The target is a DUF2442 domain-containing protein from Desulfuromonadia.

Target sequence: MQQVDVLPDYRLFVRFLDGLEGYVNMKSFLFSDQVGVFVDLRDPDRFTQAALVYGAVTWPGDLDLAPDAMYDQIKAVGEWNLD

Starting minibinder sequence: GISEKQAKEILKVISKFLYFKVVRELYSKKELVKLVLKYGKKYPSPKIVKVFIASASFRSYKKVKNPKNLSKKEKKEFKKRFVKNLKKYFGIKN

Backbone model:
Amino acid sequence: MQQVDVLPDYRLFVRFLDGLEGYVNMKSFLFSDQVGVFVDLRDPDRFTQAALVYGAVTWPGDLDLAPDAMYDQIKAVGEWNLD
Amino acid sequence: GISEKQAKEILKVISKFLYFKVVRELYSKKELVKLVLKYGKKYPSPKIVKVFIASASFRSYKKVKNPKNLSKKEKKEFKKRFVKNLKKYFGIKN
Repeated sequence: MQQVDVLPDYRLFVRFLDGLEGYVNMKSFLFSDQVGVFVDLRDPDRFTQAALVYGAVTWPGDLDLAPDAMYDQIKAVGEWNLD
Repeated sequence: GISEKQAKEILKVISKFLYFKVVRELYSKKELVKLVLKYGKKYPSPKIVKVFIASASFRSYKKVKNPKNLSKKEKKEFKKRFVKNLKKYFGIKN
């Protein structure tokens, strides 16, 4: 059972079923030219609606972040910076 | 955009992911390199391209009931879903 907590400044705290945990930093990505479909998350009211759906961080509009990619980065580095 | 070398490196990493298994079995390596280059053409960051490809695969995988035994119909529908999700993440309209 994974956990996701929304933090200030476009950050998340996540914990995986095996106890691995870390931070996800999205501010740089969200305000980049490469934001794509995630552009609506620049609105804090939308960003704070992050929830767990099928063990993945999900926003309204069926926007998921791949849990394997998140796990891989947190395991390797201790955090995940989308940049 | 990303290079062919970067596309191959992205695929090397994500091919180990659980949720990429079905994509890996349905597309040849050559086809996947072409897809990554096609969708990554206007995205210079290989990290972002990797995330978008992996997320499209994860979203397509969520509806697969038995990933070890997909019918011909299920494989065709998965491929359609995967392309639809790729277009969504990379911001390409139909």

All structures and binding effects described here are computed predictions, and none has been measured at the bench.

## Round 1: R59Q

R59Q is expected to weaken binding. In the starting design, our first template, R59 reaches from helix 4 to form salt bridges with target D62 and D64, and also hydrogen-bonds to the D62 backbone. With glutamine there, the binder has no reliable placement on the target. Losing a positive charge opposite these acidic residues is a plausible cost in this sequence context, but there are no new contacts to check that against. The template stays.

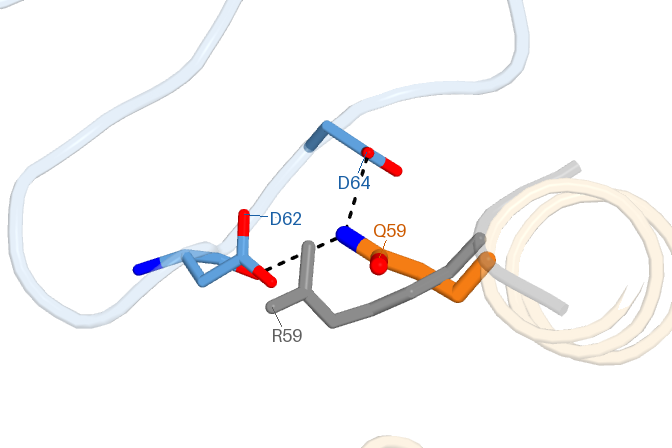
R59Q beside target D62 and D64, with the old side chain in gray, the new one in orange and target residues in blue. These views use one predicted model apiece and draw its polar contacts as dashes; the text counts only contacts that most of the models share.

## Round 2: P44Y+Y89F

P44Y+Y89F seems, by prediction, not to matter for binding. Binder loop position 44 rests against target Q34 as either proline or tyrosine. On helix 5, F89 keeps the ring contact with target F38 but lacks the hydroxyl that bonded to the backbone of target D64. That bond looks dispensable, although the swaps could be offsetting each other. Neither is kept.

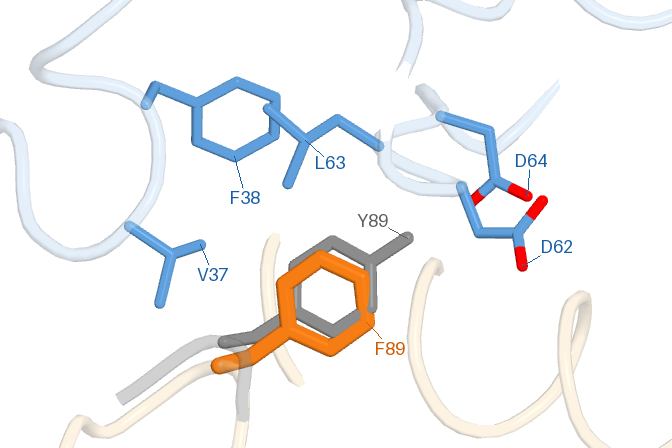
Y89F with target V37, F38, D62, L63 and D64.

## Round 3: F58R

With F58R applied, predicted binding to the target is reduced. F58, on helix 4, lies against target A56, D64 and P67, whereas the arginine variant cannot be placed with confidence. Arginine might look like a partner for D64, but the alanine and proline offer a nonpolar surface that probably suits a ring better. The template keeps F58.

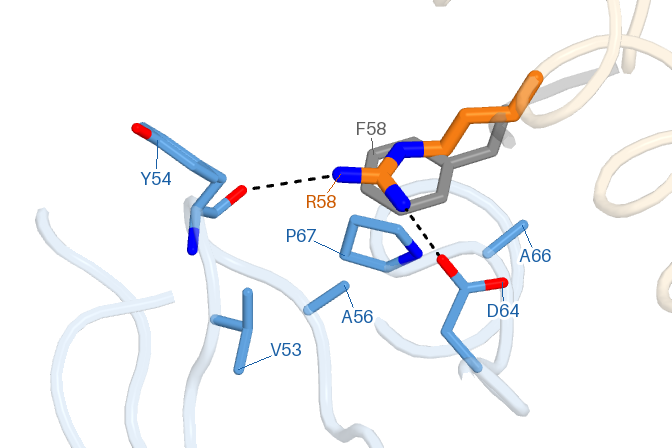
F58R among target residues including A56, D64 and P67.

## Round 4: L18K

The bottom line on L18K is improved predicted binding. This helix 2 residue hydrogen-bonds to target D68 through its backbone both before and after, so the contacts do not explain the gain. One possibility is that a leucine with no target surface to cover is simply worth replacing. The L18K variant becomes the template.

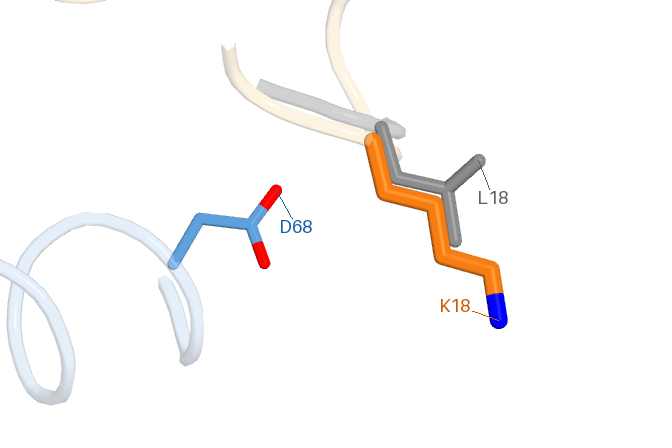
L18K next to target D68.

## Round 5: F58L

The binder takes F58L, and what follows is a large impairment of modelled binding. The ring that covered target A56, D64 and P67 is gone, and no convincing complex emerges. Since leucine is also hydrophobic, the patch seems to need more than a greasy side chain, probably the breadth and flatness of an aromatic ring. F58 stays.

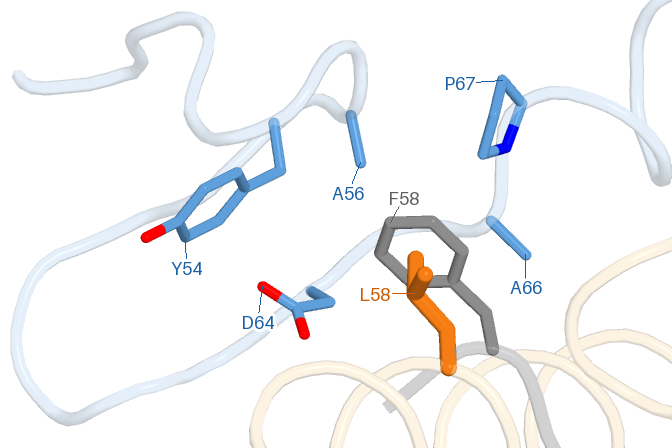
F58L with target Y54, A56, D64, A66 and P67.

## Round 6: F17M

The computed outcome of F17M is a large loss of binding. F17 sits in the loop just before binder helix 2 and leans on D68, A69 and D72 of a target helix. The methionine variant has no dependable docking position. A flexible chain presumably cannot stand in for a rigid ring on that helical surface, and the swap is dropped.

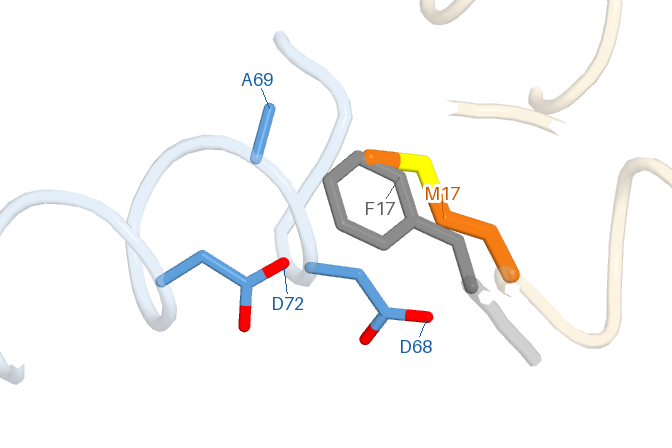
F17M facing target D68, A69 and D72.

## Round 7: Y89G

Y89G is expected to leave binding about as it is. The tyrosine's packing against target F38 and its bond to the target D64 backbone disappear, and glycine only grazes target V37. Meanwhile, binder S55, F58 and R59 rearrange their contacts around target D64 and A66, which may compensate. Y89 evidently matters less than its contacts suggest, but with nothing gained, the template retains it.

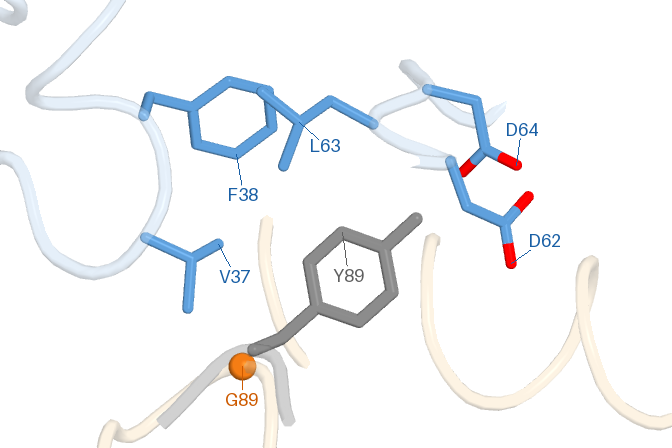
Y89G near target V37, F38, D62, L63 and D64.

## Round 8: R59Q+K88R

R59Q+K88R seems to help binding in the prediction. Q59 trades the arginine's salt bridges for hydrogen bonds to target D64 and the target D62 backbone. On helix 5, R88 preserves the lysine's bonds to the backbone of target G61 and D62 and adds packing against L63. Binder K62 also gains a salt bridge to target D62, while binder Y89 picks up contacts with target V37 and D64.

R59Q alone was unfavorable on the earlier template, so its effect appears to depend on context. Perhaps the broad guanidinium of R88 secures this edge while K62 takes over some of the charge pairing. K88R has not been tested alone here, so the credit belongs to the pair, and both enter the template.

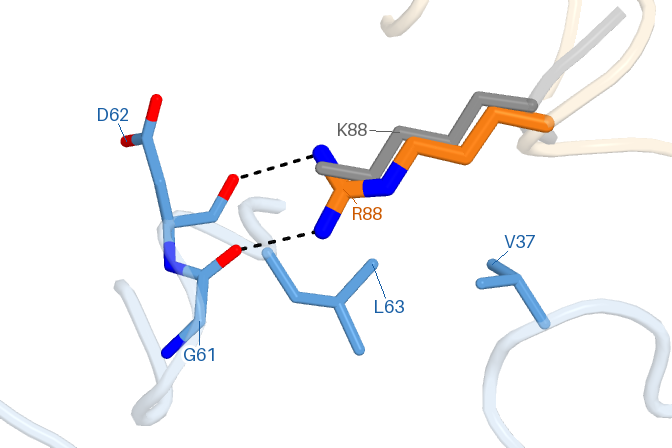
K88R alongside target V37, G61, D62 and L63.

## Round 9: R88H

With R88H applied, binding is predicted to be sharply reduced. Arginine bonded to the backbone of target G61 and D62 and lay against L63; histidine merely brushes these residues and V37. The salt bridge from binder K62 to target D62 goes too. Histidine is probably too short to reach the backbone carbonyls that both lysine and arginine can engage. R88 stays.

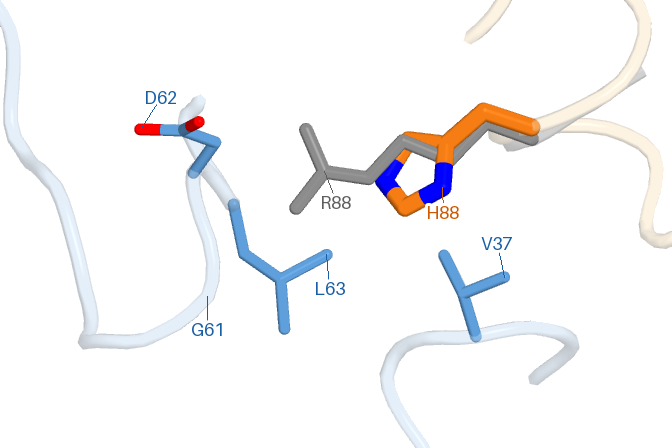
R88H with target V37, G61, D62 and L63.

## Round 10: Y43D

For Y43D, the bottom line is poorer predicted binding. Y43 rests on target Q34 from the loop before binder helix 4, and aspartate hardly reaches it. Farther away, binder R88 loses its packing against target L63. The likely cost is the missing ring surface, perhaps compounded by bringing a negative charge toward an acidic target. The template is unchanged.

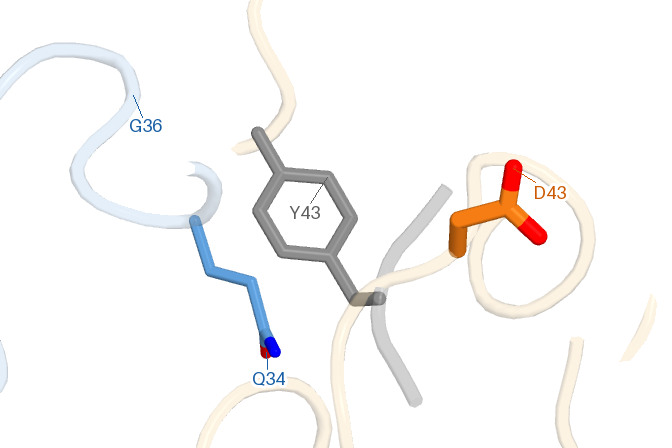
Y43D beside target Q34 and G36.

## Round 11: F58Y

The binder is changed by F58Y, and an enhancement of modelled binding follows. Tyrosine keeps the ring against target A56, D64 and P67 and adds a hydrogen bond to the backbone of target Y54. Binder S55 also settles against target A66, although Y89 gives up a bond to target D64. The hydroxyl appears to find a polar partner at the rim without disturbing the aromatic fit. Y58 is carried forward.

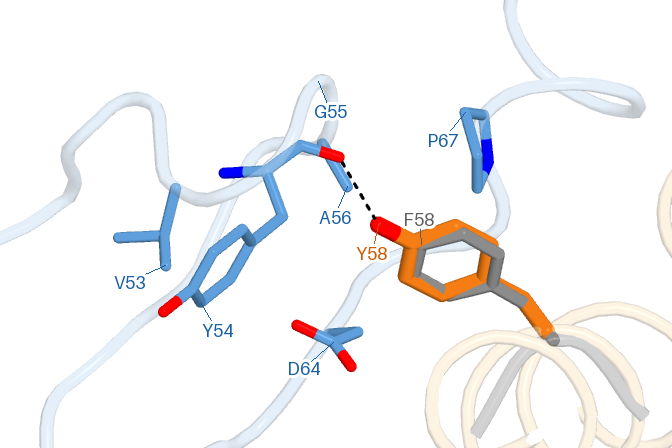
F58Y among target residues including Y54, A56, D64 and P67.

## Round 12: Q6E

The predicted outcome of Q6E is no real change in binding. Neither glutamine nor glutamate at this helix 1 position makes a lasting contact with the target, so the added charge is probably too remote to matter. The template keeps Q6.

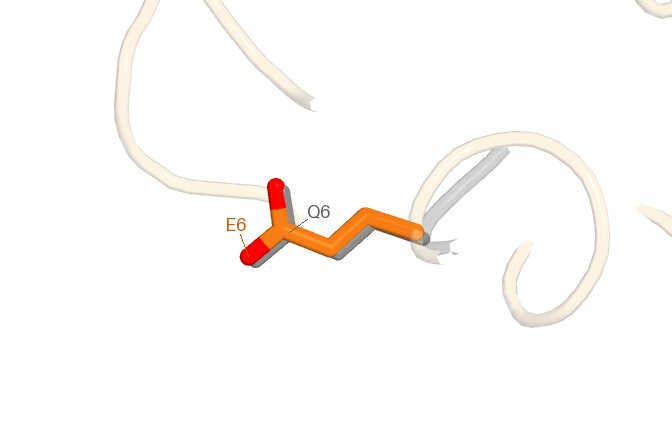
Q6E, with no target residue close enough to be drawn.

## Round 13: K18P

K18P is expected to leave binding essentially as is. Proline has no amide hydrogen to donate, and the backbone bond from binder position 18 to target D68 gives way to a glancing contact. Neither that bond nor the lysine's charge therefore seems essential, which fits the idea that round 4 gained by removing leucine. K18 remains in the template.

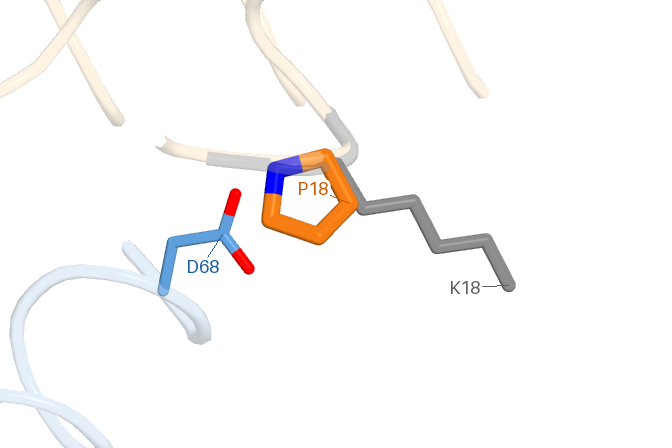
K18P next to target D68.

## Round 14: F17S

F17S seems to hurt predicted binding badly. Serine touches target D68 and hydrogen-bonds to it, but no longer covers A69 and D72 as the ring did. Binder K18 and Y19 both lose their backbone bonds to D68, and binder F52 comes away from target G36. Taken with F17M, this suggests that the phenylalanine supplies packing and also positions the neighboring backbone. The swap is discarded.

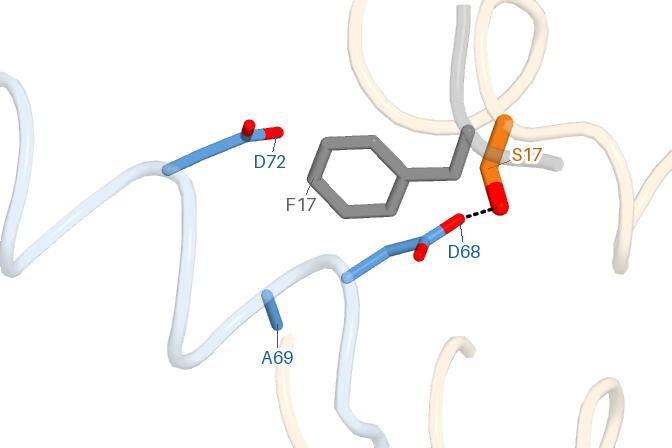
F17S facing target D68, A69 and D72.

## Round 15: F78Y

With F78Y in place, computed binding is greatly reduced. Neither ring at this helix 5 position is in steady contact with the target, yet binder Y19 loses its backbone bond to target D68 and binder S55 its packing against target A66, while Y89 gains a bond to target D64. Direct contacts offer no explanation. The hydroxyl might disturb the binder's own packing and shift its binding face, but that is conjecture. F78 stays.

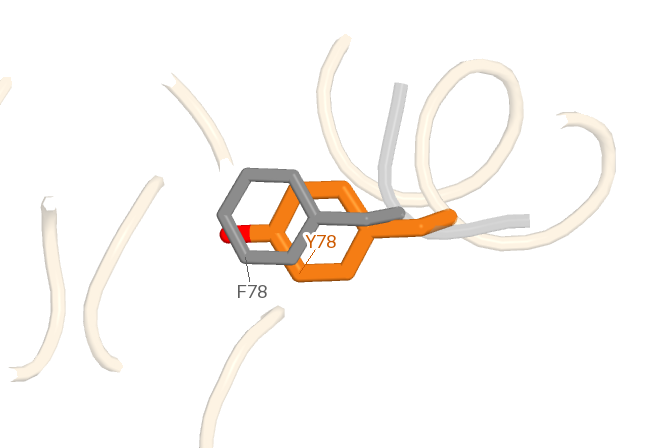
F78Y, with no target residue near enough to show.

## Round 16: K18S+S55K

K18S+S55K comes down to far poorer predicted binding. In the template, the K18 backbone bonds to target D68, while S55, on helix 4, nestles against target A66 and bonds to its backbone. The variant yields no trustworthy arrangement of the two proteins. Because position 18 tolerated proline, a long lysine crowding the serine's site is the likelier culprit, though this round cannot separate the swaps. Both are dropped.

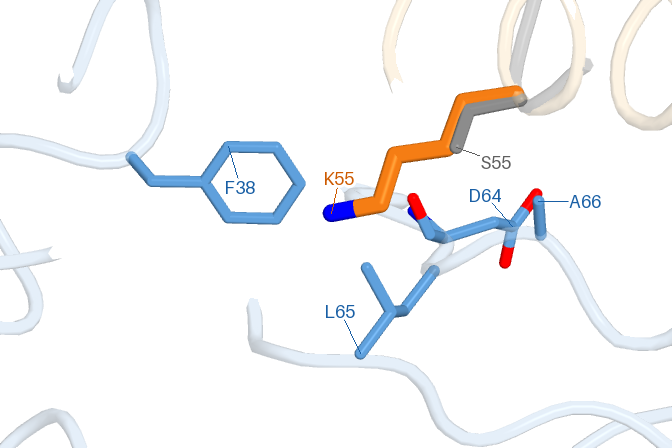
S55K, with the variant laid onto the earlier design's pose, near target F38, D64, L65 and A66.

## Round 17: K50L

The binder takes K50L, and what follows is an enhancement of predicted binding. At this peripheral position on helix 4, lysine only skims target Q73 and leucine only skims target A69, so the contacts do not account for the gain. Leucine may steady the helix or its packing within the binder. L50 joins the template.

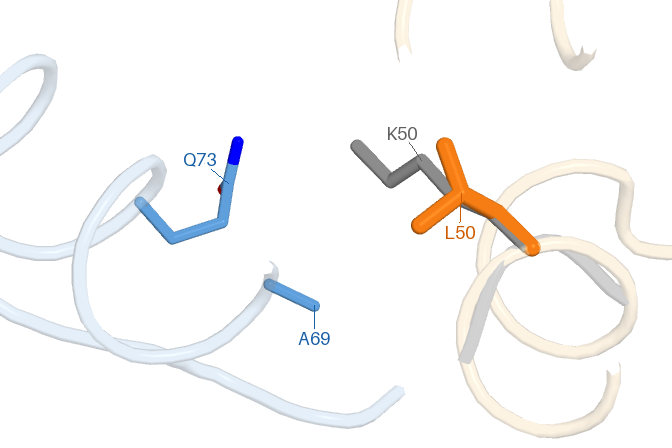
K50L with target A69 and Q73.

## Round 18: K12E+G40A

The modelled outcome of K12E+G40A is no real change in binding. Position 12 on binder helix 1 and position 40 on helix 3 have no persistent target contact before or after. A salt bridge from binder K47 to target D83, also seen in the starting design, reappears without evident benefit. Neither swap is adopted.

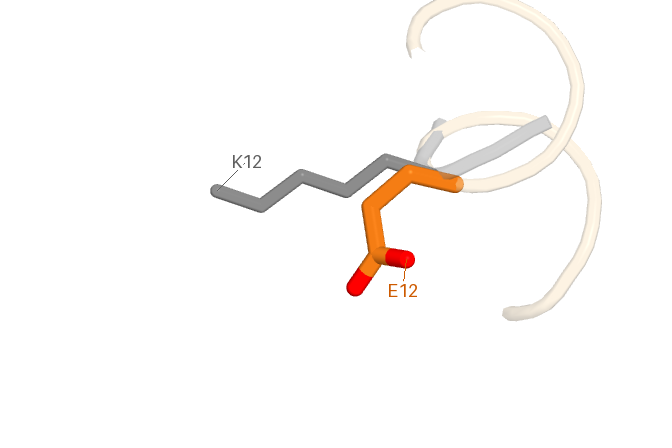
K12E, with no target residue within drawing range.

## Round 19: Y19N

Y19N is expected to weaken binding. Y19, on helix 2, lies against target P67 and D68 and bonds to D68 through its backbone. Asparagine keeps the D68 contacts and even adds a hydrogen bond, but leaves P67, and binder Q59 loses its bond to target D64. Aromatic rings pack well against proline, and an extra polar contact apparently does not repay that loss. Y19 stays.

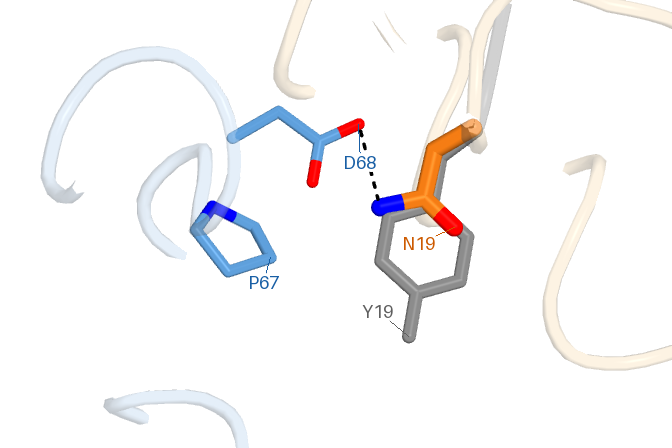
Y19N beside target P67 and D68.

## The final design and what the target wants

The best design is the template from round 17, carrying L18K+K50L+F58Y+R59Q+K88R. It is predicted to bind far better than the starting design, and its interface is modelled with confidence.

Final sequence: GISEKQAKEILKVISKFKYFKVVRELYSKKELVKLVLKYGKKYPSPKIVLVFIASASYQSYKKVKNPKNLSKKEKKEFKKRFVKNLKRYFGIKN

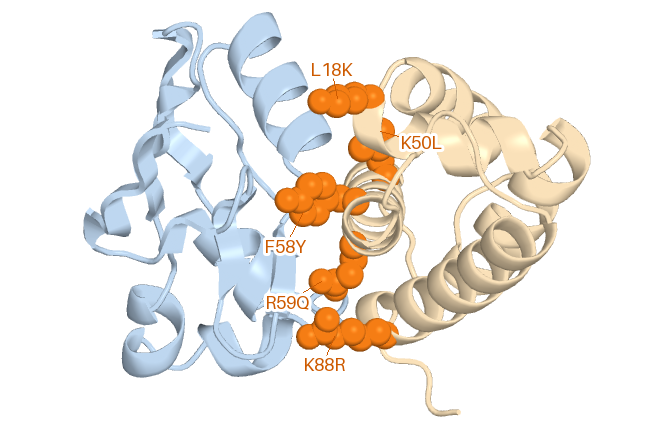
The whole final complex, with the target in pale blue, the binder in pale orange and side chains that differ from the start as orange spheres.

The predictions favor aromatic rings around the target helix that begins at P67. Binder F17 covers target D68, A69 and D72, binder Y19 meets P67 and D68, and binder position 58 lies over A56, D64 and P67. Tyrosine does best at 58, although its bond to target Y54 does not persist in the final model. Another ring, binder Y43, is preferred to aspartate against target Q34. Binder I48, V51 and F52 cover a hydrophobic surface including target F29, F38 and W80, but were never varied.

Along the target's G61 to A66 stretch, the predictions favor hydrogen-bond donors of suitable reach: a long side chain at binder position 88, best as R88 paired with Q59, and probably a small one such as serine at 55. Binder K62 supplies the salt bridges to target D62 and D64. Lysine at binder position 18 and leucine at 50 are also favored, for reasons the contacts leave unclear, while position 89 is tolerant despite sitting in the interface.

On the binder, the predictions argue against removing the rings at 17, 19, 43 or 58, shortening 88 to histidine, introducing Q59 on its own, and probably adding bulk at 55. They also favor leaving F78 alone, since even a small swap with no steady target contact can carry a large predicted cost.